# Shaping a nanobody against ribosomal silencing factor RsfS

The starting design is a 126-residue nanobody that settles into no reliable position on its target, RsfS from Bacteroidota. All structures and effects on binding here come from computation, not experiment.

Target: MIKNRNFENQLIVDAVVDSMKSKKAKNIVVMDFGRMRQMVCDYFVICQAANTPQAEAIADSIIYNLRHTPGLHPIGIEGRQNAEWILLDYGSVVVHVFQEKARQFYRIEDLWADAEFTHVAETD

Starting nanobody: EVQLVESGGGLVQPGGSLRLSCAASGRTISNYAMAWFRQAPGQEREFVAGISWNGDETLYADSVRGRFTNSRDNSKNTLYLQMNSLRAEDTAVYYCAAGDRRSIFRGPIPGAYDYWGQGTLVTVSS

Co-folded model of the target and the binder:
Amino acid sequence: MIKNRNFENQLIVDAVVDSMKSKKAKNIVVMDFGRMRQMVCDYFVICQAANTPQAEAIADSIIYNLRHTPGLHPIGIEGRQNAEWILLDYGSVVVHVFQEKARQFYRIEDLWADAEFTHVAETD
Amino acid sequence: EVQLVESGGGLVQPGGSLRLSCAASGRTISNYAMAWFRQAPGQEREFVAGISWNGDETLYADSVRGRFTNSRDNSKNTLYLQMNSLRAEDTAVYYCAAGDRRSIFRGPIPGAYDYWGQGTLVTVSS
């Protein structure tokens, strides 16, 4: 059912964003690939960490929270060793936690510029 | 396992065009993300272009955007790079690479790809 896919994605995206906010991530962006048929995922959720400990904390928070609600495990985790760019793959949603240098160097938002962008308001 | 063979390299004048091909064998590329990288002497391997498994999404390095077109023909098991408006800075060995569908998420990184060709030389010189 198409409704089932949209509902599950929204739960995942919301939980990821909430986890990022709880760890004071900056520059949170949701990229929606919805009408880009044949993409292997539906969303990127991207944020920025100030340093390695914060990047790790953000990634750990996402993994912990998604395990509890809605009960998901990542199908892939990459980049945790140096934490400059951590990728958490949840299938329909792919999470990117960047430190600033890596985010500016790779500029993955520009590579996928046809996505629909939502810039999440930062917490004060 | 996938075997990749690049062809179509050669000597061309600035402003000229070349079309590179990457013929795959062993398995169909229909389930693989594909990419082109290049390496000039004394330089690190540089991302050029990426393409999703079905060809619907293409990614380009800033240095080639608007000049190069990456495409694939899954029925011929072949990846193409059309290179127009060539410059001396485009001189390099060009490599074809393949990885699973999800490799595209880290497409600019050589380590995202499992299979590589041996390369084809492109020389842009007057």

Numbering runs sequentially along each chain, without an antibody scheme. Swaps are always in the nanobody and are judged against the working design, the best so far.

## Variant 1

Problem: What do S52N and D56T in CDR2 do?

Solution: They are expected to help, giving a new working design. A pose emerges, with N52 grazing target Q38 and T56 grazing R37 and Q38. Such light contacts explain little of the gain.

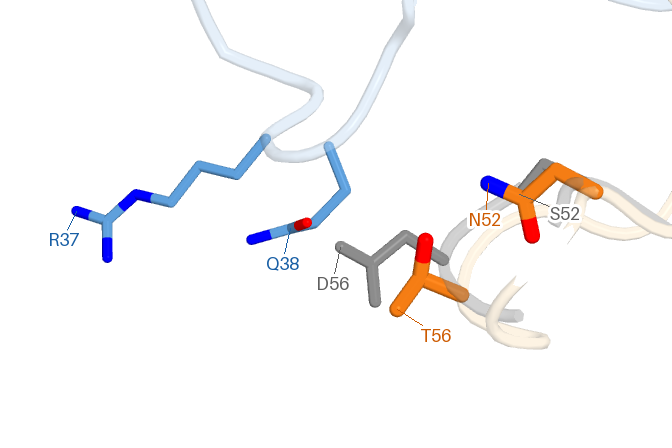
S52N and D56T near target R37 and Q38, with old side chains gray, new ones orange and target residues blue. The close-ups each come from a single predicted structure, whose polar contacts are dashed; the text goes by what most predictions agree on, which may be fewer bonds.

## Variant 2

Problem: How does L59F in CDR2 fare with P108W in CDR3?

Solution: The pair is expected to hurt badly and is dropped. L59 lay against target L111 and W112, and P108 against target Y106 and L111. Now no dependable pose remains, perhaps because the larger rings crowd this hydrophobic patch.

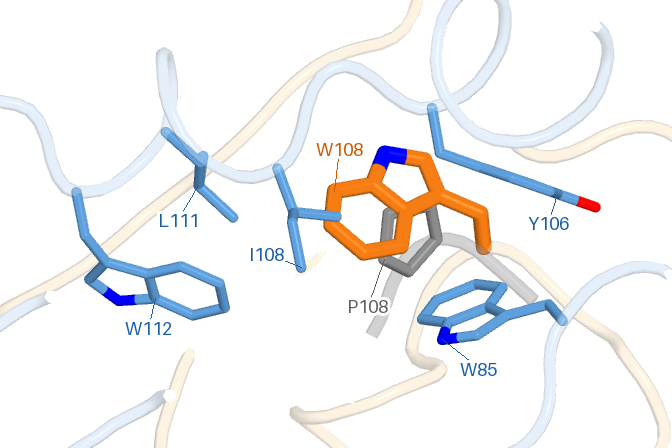
P108W beside target W85, Y106, I108, L111 and W112.

## Variant 3

Problem: What about L59T with I109R in CDR3?

Solution: These swaps are expected to hurt and are discarded. Neither new residue holds the target steadily, whereas L59 met L111 and W112, and I109 met target W85 and Y106. The pose shifts, breaking salt bridges from nanobody D62 and R102 to target R107 and D89. Polar groups probably suit these greasy surfaces poorly.

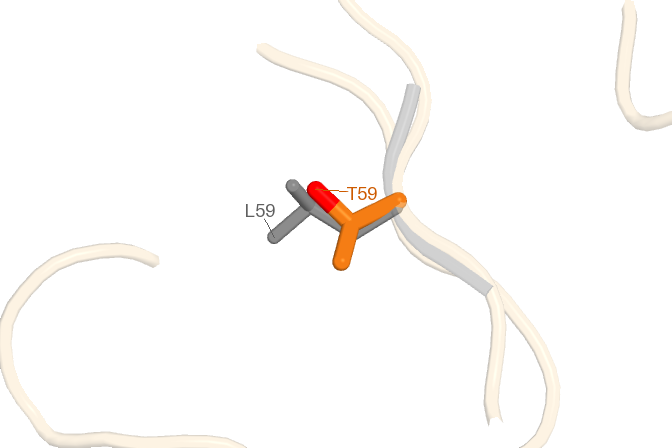
L59T, with the old binder laid onto the new pose and no target residue close enough to draw.

## Variant 4

Problem: What does I109L do alone?

Solution: It is expected to help and joins the working design. Leucine touches the same target rings as isoleucine, W85 and Y106. The contacts leave the gain unexplained, though different branching may fit better.

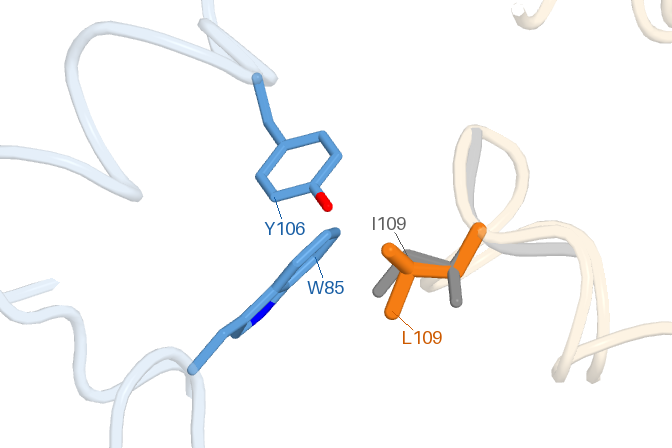
I109L beside target W85 and Y106.

## Variant 5

Problem: What follows from L59S with R106Y in CDR3?

Solution: The combination is expected to hurt greatly and is set aside. The pose becomes uncertain. Serine gives up the leucine bulk that met target L111 and W112. Tyrosine lacks the charge of nanobody R106, which formed a salt bridge with target E78 while lying along W85 and L87.

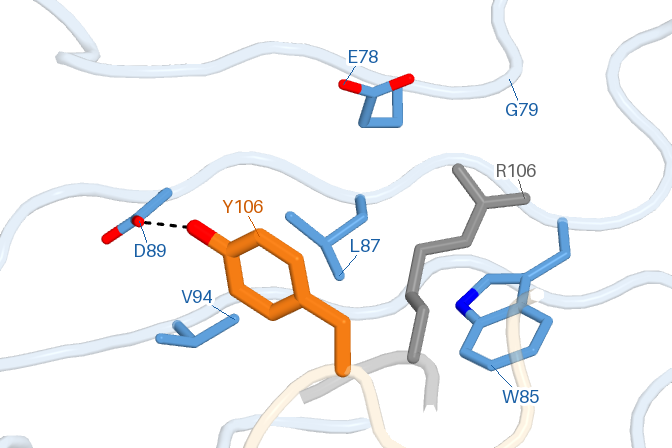
R106Y among target E78, G79, W85, L87, D89 and V94.

## Variant 6

Problem: How does R106Y fare with neighboring F105I?

Solution: This variant is expected to hurt severely and is not kept. F105 rested on target V40, C41, F44 and V94, and R106 paired with E78. With both replaced, no clear pose forms, and either swap could be responsible.

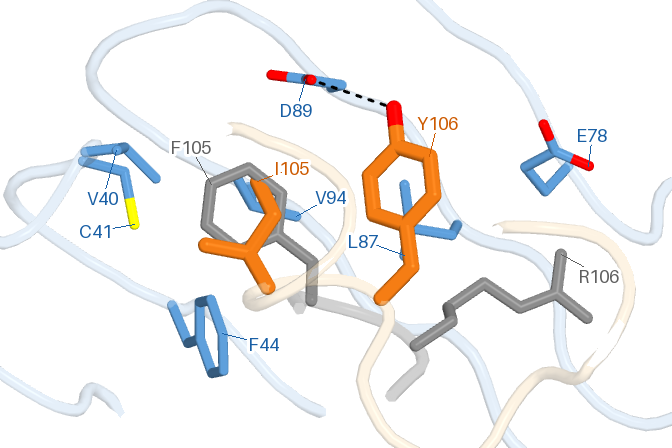
F105I and R106Y among target V40, C41, F44, E78, L87, D89 and V94.

## Variant 7

Problem: What if those positions take F105T and R106N?

Solution: Both are discarded, since together they are expected to hurt sharply. The pose is again unresolved. Short polar side chains probably neither cover the target's F44 patch nor replace arginine's reach to E78.

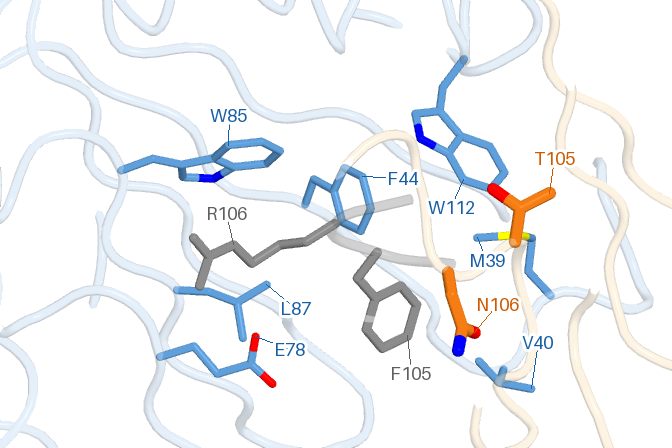
F105T and R106N, laid onto the earlier pose, near target M39, V40, F44, E78, W85, L87 and W112.

## Variant 8

Problem: And F105V with R106Y?

Solution: The pair is expected to hurt considerably and is dropped. Valine retains phenylalanine's target partners. The new tyrosine hydrogen-bonds to target D89 but loses the E78 salt bridge and W85 contact, which suggests that arginine's removal is the costlier change.

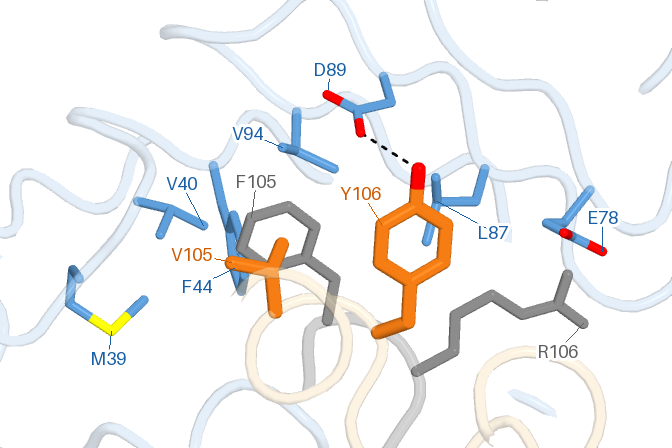
F105V and R106Y among target M39, V40, F44, E78, L87, D89 and V94.

## Variant 9

Problem: What do N52H and E57M in CDR2 do?

Solution: They are expected to hurt, so the working design stands. H52 trades a faint touch on target Q38 for W112, while M57 keeps glutamate's contact with M36 and also reaches W112. The added contacts do not explain the setback.

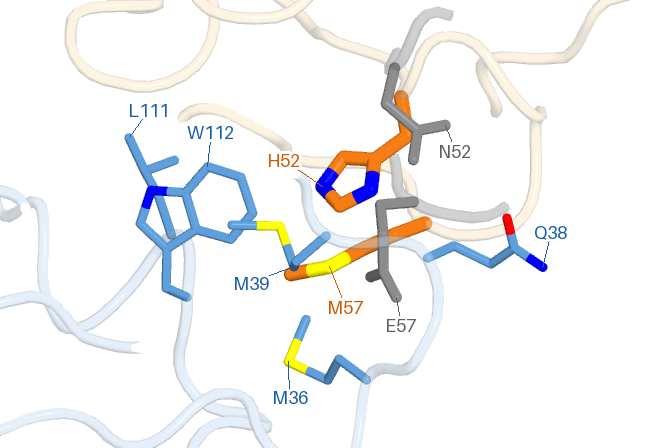
N52H and E57M near target M36, Q38, M39, L111 and W112.

## Variant 10

Problem: How do R101K and R102T in CDR3 fare?

Solution: They are expected to hurt heavily and are left behind. K101 preserves the contact with target V40. R102, however, hydrogen-bonded to the target backbone at V40 and G91 and formed a salt bridge with D89, which threonine only brushes. Losing that network is the likely cause.

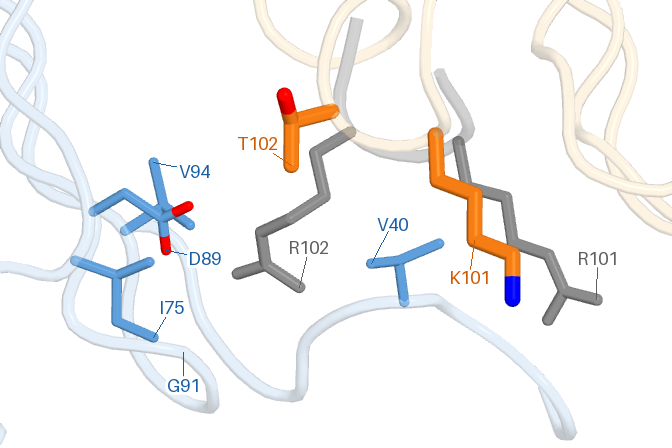
R101K and R102T near target V40, I75, D89, G91 and V94.

## Variant 11

Problem: What about R102Q with L109M?

Solution: This pairing is expected to hurt markedly and is dropped. No trustworthy pose survives. Glutamine can donate hydrogen bonds but has no charge for target D89, a plausible cause, though replacing leucine against target W85 and Y106 may contribute.

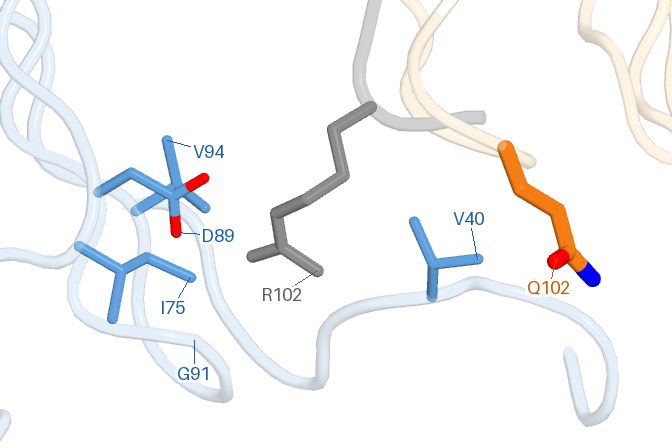
R102Q, laid onto the earlier pose, near target V40, I75, D89, G91 and V94.

## Variant 12

Problem: What does P108H do alone?

Solution: It is expected to hurt substantially, so proline stays. Histidine adds target W85 to proline's partners, Y106 and L111, but nanobody D62 loses its salt bridge to target R107 and T56 leaves Q38. A rigid polar ring may fit this hydrophobic site awkwardly.

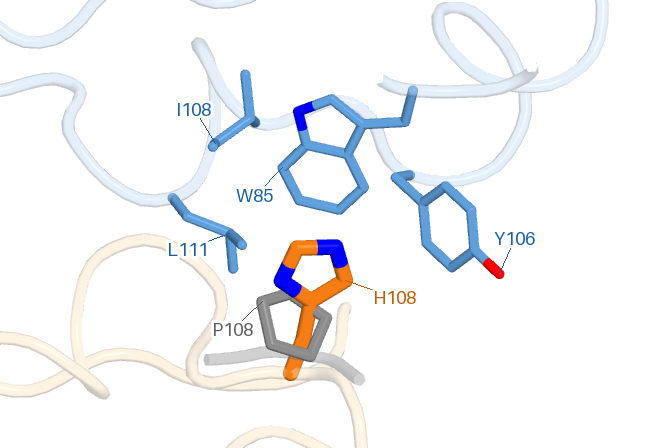
P108H beside target W85, Y106, I108 and L111.

## Variant 13

Problem: What follows from F105I with L109Y?

Solution: The swaps are expected to help and enter the working design. I105 keeps target V40, F44 and V94 while releasing C41. Y109 takes leucine's place against target W85 and Y106, perhaps offering them a broader face, and nanobody P108 gains target I108. Credit cannot be divided, but isoleucine's acceptability here points to R106Y as the trouble in variant 6.

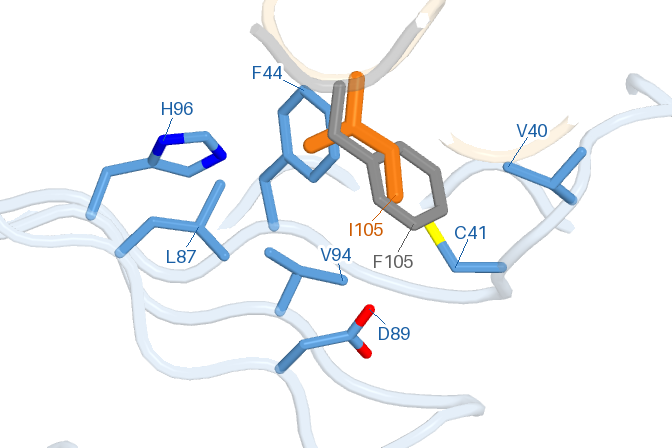
F105I among target V40, C41, F44, L87, D89, V94 and H96.

## Variant 14

Problem: How does N54A in CDR2 fare with P108M?

Solution: Together they are expected to help, and both are kept. A54 exchanges a hydrogen bond to target Q38 for simple contact, while nanobody W53 settles against Q38 and T56 hydrogen-bonds to the target's R37 backbone. M108 adds target W85 to Y106, I108 and L111. Flexible, nonpolar methionine may adapt where histidine and tryptophan could not, though neither swap is isolated.

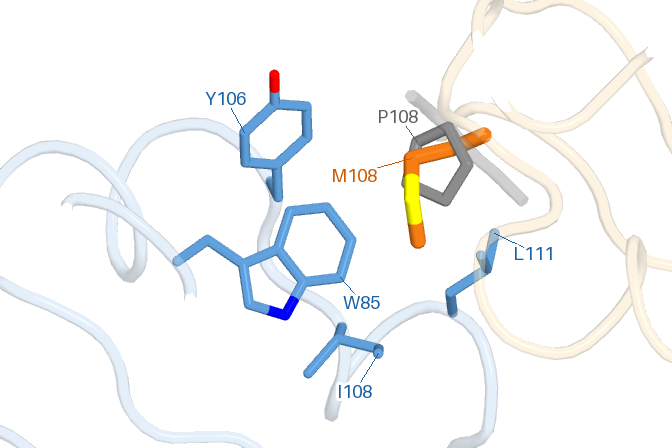
P108M beside target W85, Y106, I108 and L111.

## Variant 15

Problem: What do I104Y and R106N in CDR3 do?

Solution: They are expected to hurt badly and are discarded. I104 touched target V40 and W112, and R106 lay along E78, W85 and L87, by now without its salt bridge. The variant has no settled pose, perhaps because tyrosine is too bulky or asparagine too short.

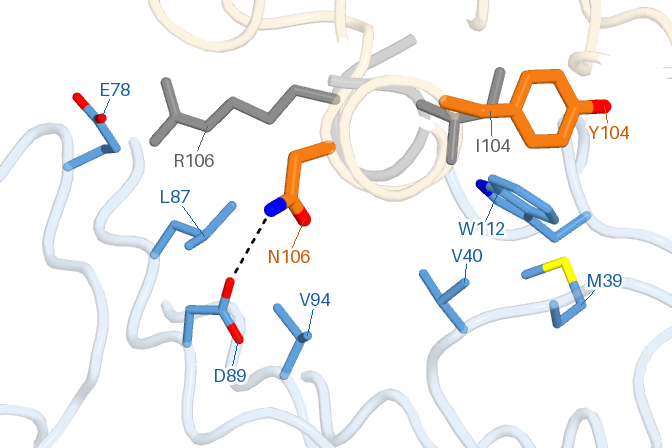
I104Y and R106N near target M39, V40, E78, L87, D89, V94 and W112.

## What RsfS wants from a binder

Variant 14 is the best overall, with a confidently modelled interface and far better predicted binding than the start. It carries S52N, N54A, D56T, F105I, P108M and I109Y.

Final nanobody: EVQLVESGGGLVQPGGSLRLSCAASGRTISNYAMAWFRQAPGQEREFVAGINWAGTETLYADSVRGRFTNSRDNSKNTLYLQMNSLRAEDTAVYYCAAGDRRSIIRGMYPGAYDYWGQGTLVTVSS

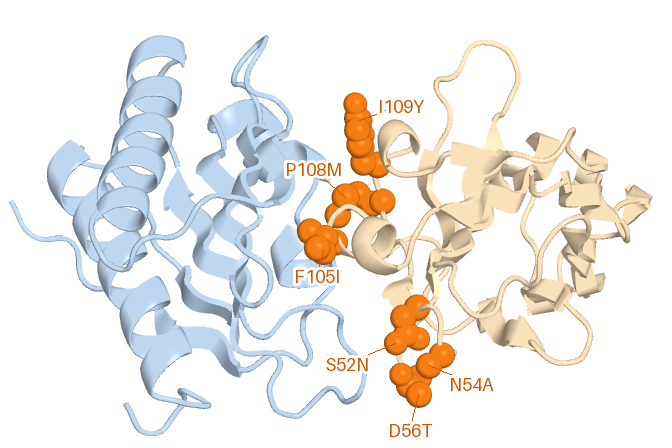
The final complex, with the target pale blue, the nanobody pale orange and side chains changed from the start as orange spheres.

The predictions favor a largely hydrophobic CDR3: isoleucines at 104 and 105 over the target's V40 region, methionine at 108 against target W85, Y106, I108 and L111, and tyrosine or leucine at 109 against target W85 and Y106. They also favor two nanobody arginines: R102 for target D89 and nearby backbone, and R106 along target E78, W85 and L87.

Outside CDR3, the favored design keeps L59 against target W112 and framework D62 paired with target R107, while N52, W53 and T56 hydrogen-bond to the target backbone at R37 and Q38.

The predictions argue against replacing either arginine or L59, charging position 109, or putting a bulky ring at 108, although most of this evidence comes from paired swaps.